# Design review: a minibinder against a Clostridia nucleotidyltransferase domain

A tyrosine flanked by isoleucines and a leucine on one helix is the landmark of this site. The target was a polymerase beta nucleotidyltransferase domain-containing protein from Clostridia, and the binder was a helical miniprotein of 75 residues. All structures and binding effects described here were inferred by computation, and none was measured.

Target sequence: MKRGGKIIKDDITFALRRYFAKKENVPFAYLFGSYAREKQKESSDIDIAVYLSGTPQDEFFKCKLEFKTELEEIFKKPVDVVIMNSAPPLLNHEIFKDGVLIKNADPSLLSDFRRKNFYFYLDQMYIINTYLKSTKEKIREKLR

Starting binder: MDKEEKIFSLIGEAAKIAKNPSEFFKLSDKLLDAVFNGDLSKLDEALDKRLEELGYGYIKDRIKRLKKGVKKLVE

Backbone model:
Amino acid sequence: MKRGGKIIKDDITFALRRYFAKKENVPFAYLFGSYAREKQKESSDIDIAVYLSGTPQDEFFKCKLEFKTELEEIFKKPVDVVIMNSAPPLLNHEIFKDGVLIKNADPSLLSDFRRKNFYFYLDQMYIINTYLKSTKEKIREKLR
Amino acid sequence: MDKEEKIFSLIGEAAKIAKNPSEFFKLSDKLLDAVFNGDLSKLDEALDKRLEELGYGYIKDRIKRLKKGVKKLVE
Repeated sequence: MKRGGKIIKDDITFALRRYFAKKENVPFAYLFGSYAREKQKESSDIDIAVYLSGTPQDEFFKCKLEFKTELEEIFKKPVDVVIMNSAPPLLNHEIFKDGVLIKNADPSLLSDFRRKNFYFYLDQMYIINTYLKSTKEKIREKLR
Repeated sequence: MDKEEKIFSLIGEAAKIAKNPSEFFKLSDKLLDAVFNGDLSKLDEALDKRLEELGYGYIKDRIKRLKKGVKKLVE
């Protein structure tokens, strides 16, 4: 039985590349989270992010569940699947920063999505920071 | 960490869970209601609905930590 570490990461990445090579509706995908950073514990989930092409949005949940179920059968460990198309910009930013690219069948699509996500990320950070500034005084008054 | 800093930290965690600014504002308001008025039910309901929408996945631990952090501030 193999445990966490560098060898297990390479085995996971190899298996993921083989799995997604056959998924025509997945132009790109990432391994992320603790396994990508090699900080996993025995109880850690395997975190996977996929982008879907040619799939209606109302089928995203079904696709997510199918990937999760099939990959859990392969790895015999809990697997989390994120559909990047509808994921929060902050999460996608984290994935691009720390994740391991396991499939890239459409480099132009990936580049366009990264660029769009970065602008959404910046807009969201501005809105969040503006909210925090305006809310700080209200919180201080209520804590009085 | 004082209570003000804990509240801002928890709002920051809510931002990582929200899909867009509108959801972030709603989560933040429910979080503040829970902290200052002791009404955890609306926050818990919103977080449980979010977990169901996304399925059990990467945000499960984030939601658990947010619930725990708010509960500590209420108690």

In the starting model, binder helices 1 and 2 lay against that tyrosine, Y131, and the target residues around it from I127 to L143. Binder helix 4 reached a second patch, where the target's F32 and L91 sat among acidic residues such as D80 and E94. Each trial was made on the current lead, initially this design, and judged against it.

Trial 1. Think of A15->K as a predicted upgrade to binding. The alanine, in binder helix 1, had rested against target I128. Lysine kept that contact and also reached target L90, probably because its long hydrocarbon stem could span a gap that a methyl group could not. Nearby, binder P21 gained contact with target I128, and binder F24 took over from I11 against target L132. The swap was carried forward.

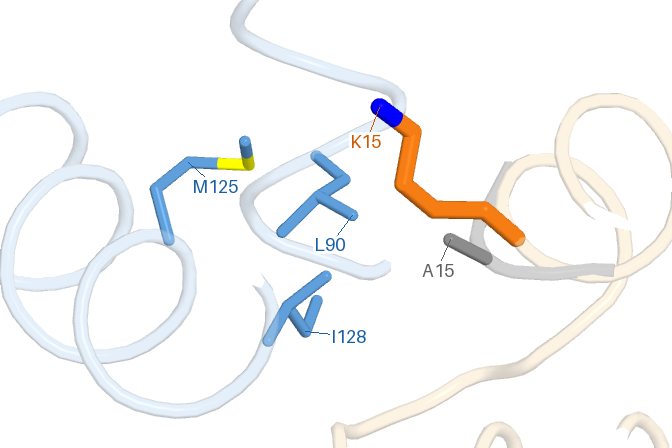
A15->K near target L90, M125 and I128, with the old side chain in gray, the new one in orange and target residues in blue. Throughout, dashed lines are the polar contacts of just the one model drawn; only those that persist from model to model count as bonds in the text.

Trial 2. Flag on I11->K + K19->R + F25->S + Y58->Q: a large predicted affinity loss. The variant could not be placed reliably on the target, so its contacts were unknown. Binder I11 and K19 had only grazed the surface, whereas F25 had covered target I127, I128 and Y131, and binder Y58 had lain against target F32, V82 and L91. Losing both aromatic rings was a plausible cause, though no swap was isolated.

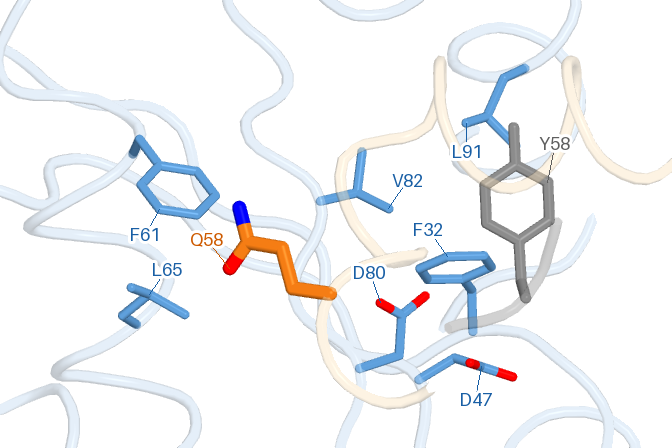
Y58->Q, with the variant laid onto the earlier pose, near target F32, D80, V82 and L91.

Trial 3. The Y58->K variant of the binder lost predicted affinity. In helix 4, the tyrosine had contacted target F32, V82 and L91 and made a backbone hydrogen bond to target D80. Lysine exchanged all of this for contact and a salt bridge with target D47. The new charge pair apparently did not repay what was given up.

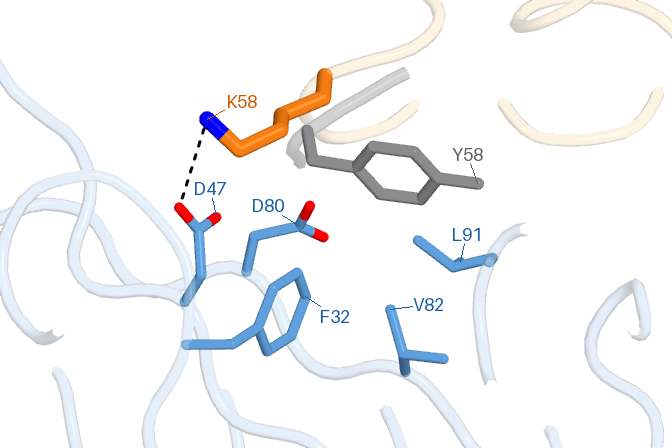
Y58->K among target F32, D47, D80, V82 and L91.

Trial 4. Predicted affinity after D29->Y stood below that of the current lead. The aspartate, in binder helix 2, had hydrogen-bonded to target Y131, which the new tyrosine merely brushed. This suggested that a carboxylate, able to accept a bond from the target's hydroxyl, suited the position better than another ring.

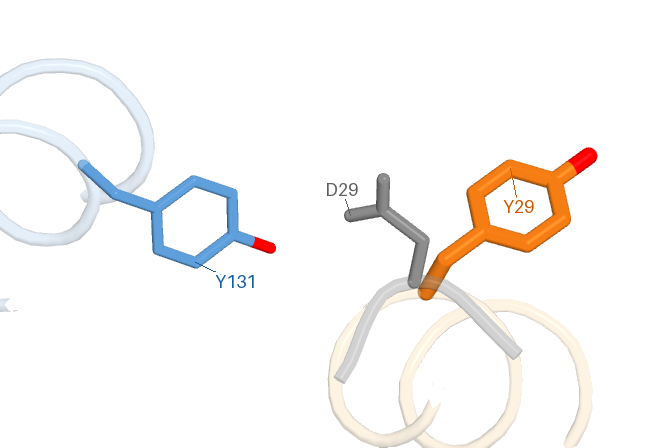
D29->Y beside target Y131.

Trial 5. K3->Q + E4->D + D29->I + F36->I on the binder: computed binding far down against the current lead. No dependable bound arrangement emerged. Before the swaps, K3 had touched target L143, E4 had paired with target R140, D29 had bonded to target Y131, and F36 had leaned on target K142 and L143. Disturbing so much along one target helix may have loosened the whole interface, but the blame could not be divided.

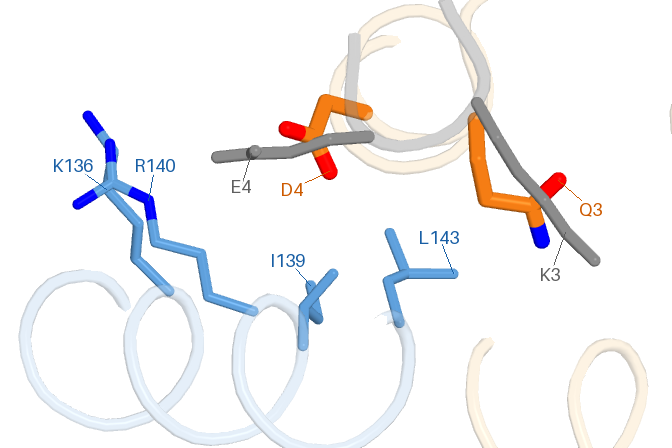
E4->D and K3->Q, with the variant laid onto the earlier pose, near target K136, I139, R140 and L143.

Trial 6. Think of L54->Q as an upgrade to modelled binding. This residue sat in the binder loop before helix 4, and both leucine and glutamine made only glancing contact with target K64. An amide may be more comfortable than a hydrocarbon beside a lysine, but the contacts did not explain the gain. Q54 joined K15 in the current lead.

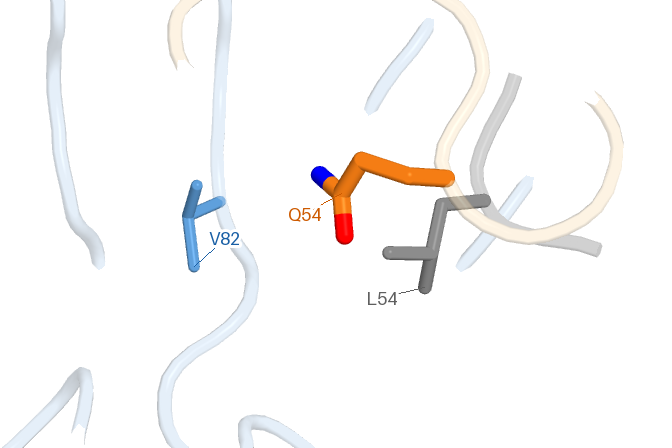
L54->Q beside target V82.

Trial 7. Flag on F24->W: a steep drop in predicted affinity. From binder helix 2, phenylalanine had nestled among target I128, Y131 and L132. Tryptophan kept the aliphatic neighbours but lost Y131. Binder S28 also lost its hydrogen bond to that tyrosine, and binder K15 came away from target I128. The larger ring probably fitted poorly and unsettled the residues around it.

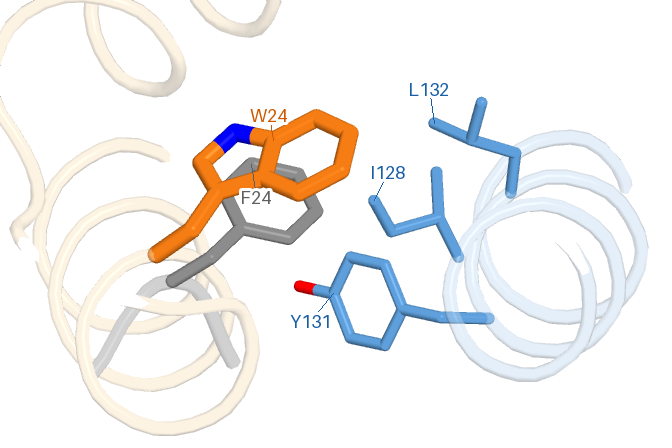
F24->W among target I128, Y131 and L132.

Trial 8. The D29->E + G57->S + Y58->D + K60->R variant gained predicted affinity and became the current lead. Binder E29 kept the hydrogen bond to target Y131 and added a salt bridge to target K138. In helix 4, S57 bonded to target D47 through both backbone and side chain, where glycine had hardly made contact. Binder D58 traded the tyrosine's contact with target L91 for a salt bridge to target R37, though it sat near the like charge of target E94. Binder R60 paired with target D45 and D80, where lysine had found no steady partner. Binder Q54 also gained hydrogen bonds to the target's K64 and V81 backbone, while F25 lost target I128 and S28 lost its bond to target Y131. Better charge matching probably outweighed these costs, but the gain belonged to the swaps as a set.

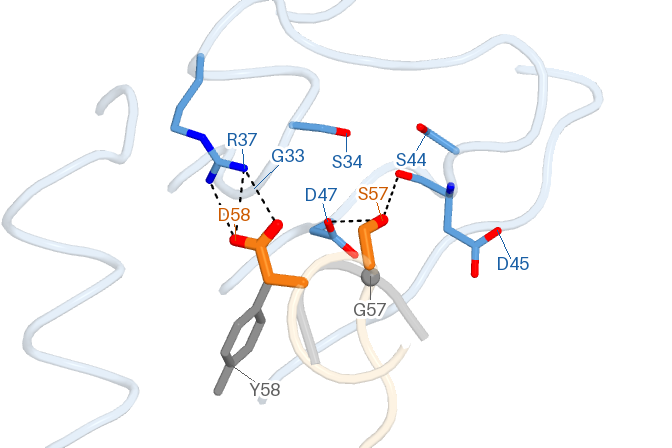
Y58->D and G57->S, with the old binder laid onto the new pose, near target S34, R37, D45 and D47.

Trial 9. Modelled affinity after P21->M stood far below that of the current lead. Both residues contacted target Q124, I127 and I128, so the local contacts did not account for the fall. Proline's rigid ring may have set the start of binder helix 2. Losses elsewhere were consistent with a shifted binder: E4 left target L143, K19 left target P88, and Q54 lost its bond to target K64.

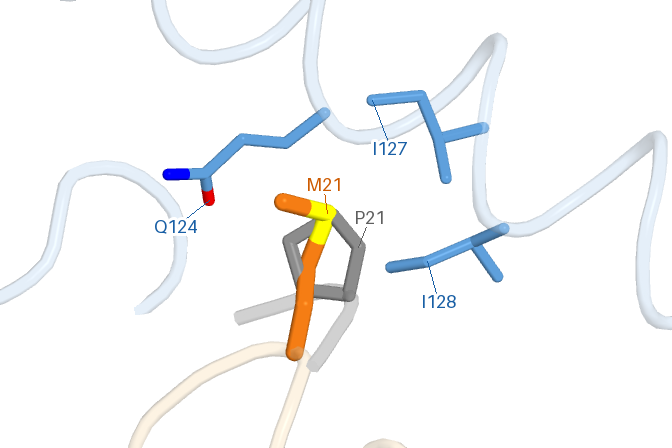
P21->M against target Q124, I127 and I128.

Trial 10. Y56->K on the binder: predicted binding sharply down against the current lead. This loop tyrosine had lain across target F32, D80 and L91, and lysine retained only F32. Binder Q54 also lost its bond to the backbone of target V81. Despite the acids nearby, this spot seemed to need a broad ring over its hydrophobic surface more than a flexible positive charge.

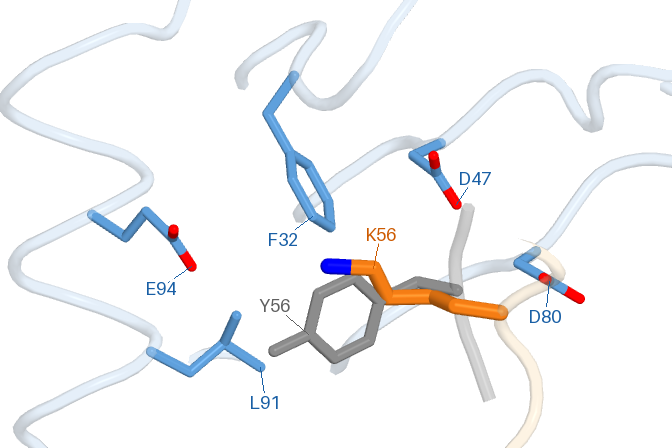
Y56->K among target F32, D47, D80, L91 and E94.

Trial 11. Think of E29->D as a computed downgrade to binding. This reversal isolated one swap from trial 8. Aspartate still hydrogen-bonded to target Y131 but lost the salt bridge to target K138, and the return of binder S28's bond to the tyrosine did not make up for it. Glutamate's extra methylene probably gave it the reach to serve both partners, and E29 stayed.

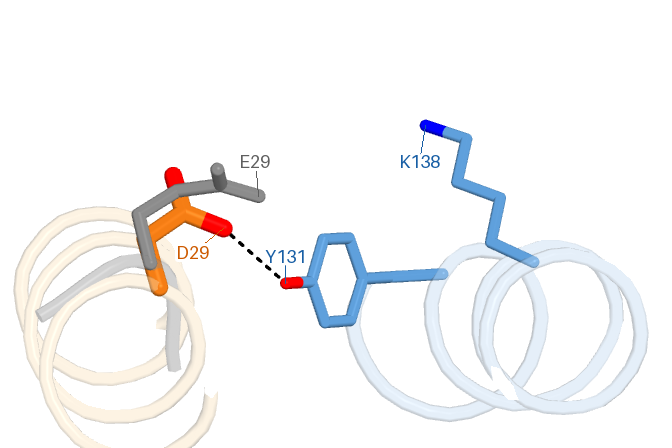
E29->D near target Y131 and K138.

Trial 12. Flag on F8->R + F36->Q + D58->I + R62->L: a large expected loss of affinity. In binder helix 1, F8 had pressed against target K136, I139 and R140, while arginine only skimmed the first two. Binder Q36 hydrogen-bonded to target K142 but let go of L143. In helix 4, I58 found target F32 at the cost of the bridge to target R37, and L62 gave up the bridge to target E94. Lost hydrophobic contact and lost charge pairs could both have contributed.

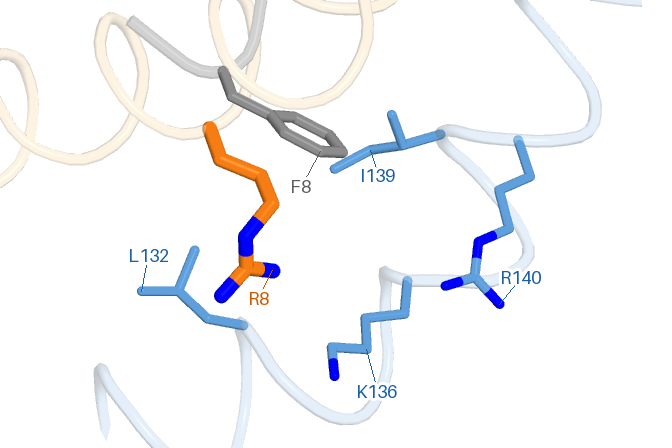
F8->R near target L132, K136, I139 and R140.

Trial 13. The F36->Y variant of the binder roughly kept its predicted affinity. In helix 2, phenylalanine had touched target K142 and L143, and tyrosine held only K142. This end of the interface appeared to tolerate an added hydroxyl without benefiting from it, and F36 remained.

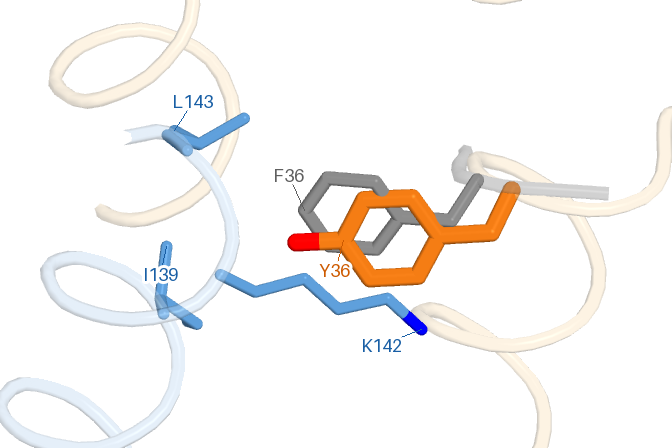
F36->Y near target I139, K142 and L143.

Trial 14. Computed affinity after F8->L stood about level with that of the current lead. Leucine preserved the contacts with target K136 and I139 but not R140, and binder Q54 lost its bond to target K64. A smaller hydrophobic side chain seemed sufficient here. The swap was not adopted.

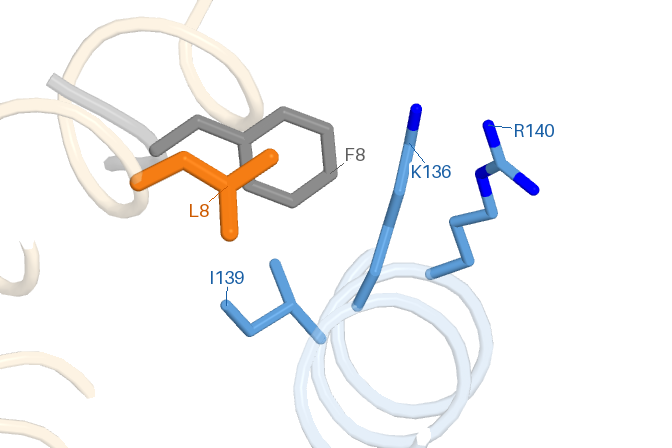
F8->L beside target K136, I139 and R140.

Trial 15. F8->Y on the binder: modelled binding essentially flat against the current lead. Tyrosine stayed against target K136 while losing close contact with I139 and R140. Together with the leucine result, this suggested that the exact fit at binder position 8 mattered little among these side chains. F8 was retained.

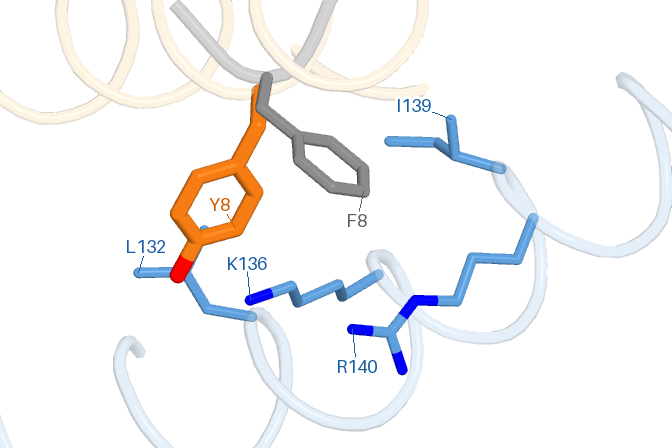
F8->Y near target L132, K136, I139 and R140.

Trial 16. Think of E4->W + F8->Y + G55->M + D58->F as a major predicted downgrade to binding. Binder W4 spread over target K136, I139, R140 and L143, while Y8 only grazed target L132. In the loop, M55 reached target F61 and K64, where glycine had just brushed target D80. Binder F58 settled among target F32, D47, D80, V82 and L91. However, the salt bridges to target R140 and R37 disappeared, as did binder Q54's hydrogen bonds. The added bulk apparently could not replace those polar pairings. F8->Y had been neutral alone, which pointed toward the other swaps or the combination.

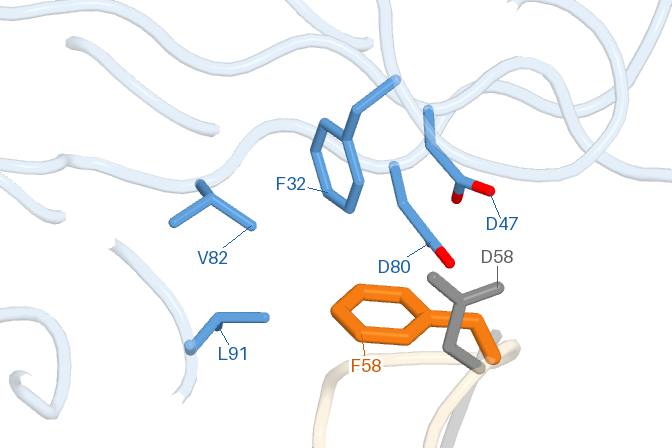
D58->F, with the old binder laid onto the new pose, among target F32, D47, D80, V82 and L91.

Trial 17. Flag on F25->I: possibly no change in affinity, as modelled. Isoleucine in binder helix 2 kept contact with target Y131 but lost I127. Binder E29 gained close contact with the same tyrosine, while Q54 lost its hydrogen bonds, suggesting that those bonds were dispensable. A ring did not seem essential at position 25, though the current lead kept F25.

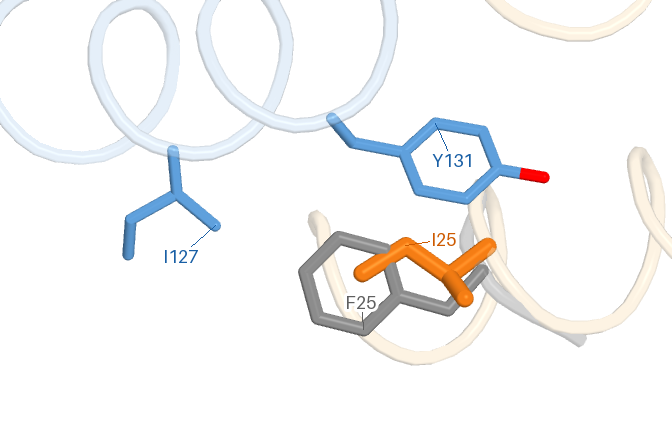
F25->I beside target I127 and Y131.

Trial 18. The R62->M variant of the binder was predicted to lose affinity. Arginine in helix 4 had formed a salt bridge with target E94, whereas methionine made no lasting contact. Binder D58 no longer sat close to that acid, yet the variant still fared worse. The charge pair therefore seemed useful in its own right, and R62 stayed.

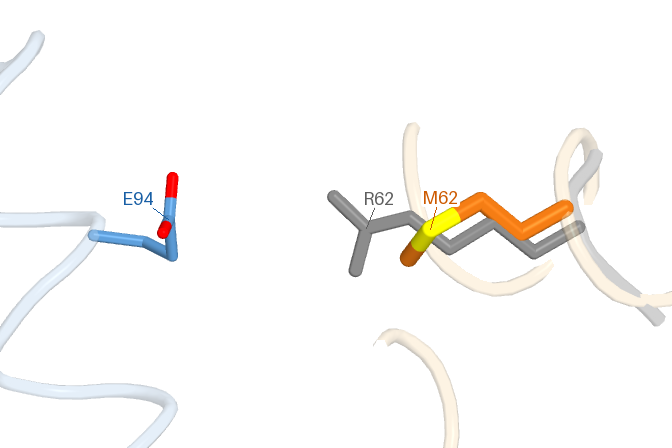
R62->M near target E94.

Trial 19. Expected affinity after N20->S stood roughly level with that of the current lead. In the loop before binder helix 2, both small polar residues only skirted target L90, Q124 and I128. There was probably little to gain or lose between them, and the swap was not kept.

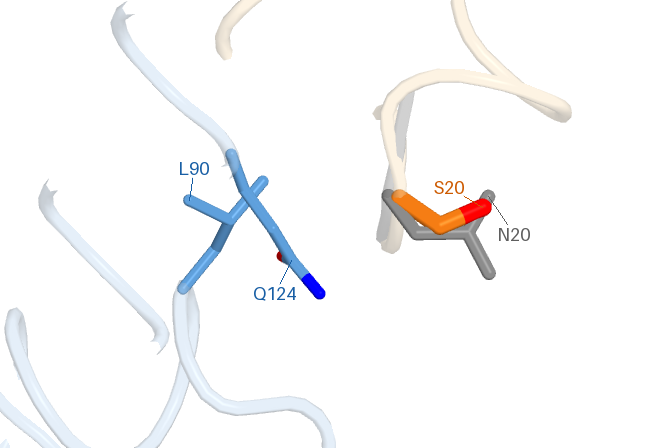
N20->S near target L90 and Q124.

The best design overall came from trial 8 and carried A15->K + D29->E + L54->Q + G57->S + Y58->D + K60->R. Its predicted binding was far better than that of the starting design, and its interface was modelled with confidence.

Final binder: MDKEEKIFSLIGEAKKIAKNPSEFFKLSEKLLDAVFNGDLSKLDEALDKRLEEQGYSDIRDRIKRLKKGVKKLVE

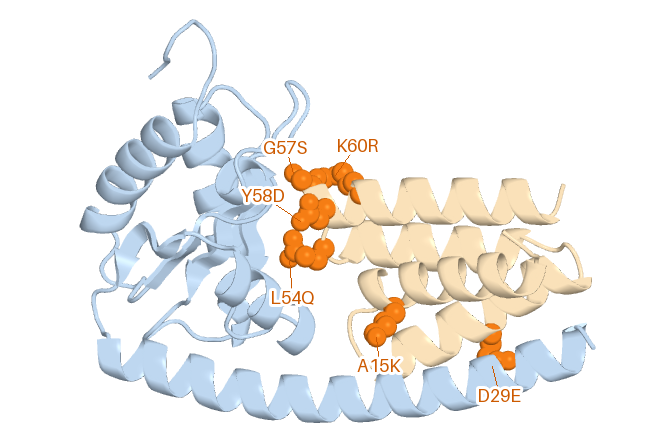
The whole final complex, with the target in pale blue, the binder in pale orange and side chains that differ from the start as orange spheres.

Along the target's Y131 helix, the predictions favored a closely fitted hydrophobic face. The binder's P21 and F24 were its most sensitive tested positions, while I7 and L32 contacted target I139 but were never varied. Binder position 8 accepted F, L or Y, position 25 accepted F or I, and position 36 accepted F or Y. Long charged side chains did well at the edges: binder K15 finished against target I128 with a hydrogen bond to N129, and binder E29 linked target Y131 and K138.

At the second patch, the predictions favored the binder's aromatic Y56 over target F32 and L91, with a polar Q54 nearby and R62 paired to target E94. They also favored binder S57, D58 and R60, facing target D47, R37 and the D45 and D80 pair respectively, though only as a group. They argued against enlarging binder F24, replacing P21 with methionine, putting lysine at 56 or 58, shortening E29, or trading salt bridges for hydrophobic bulk.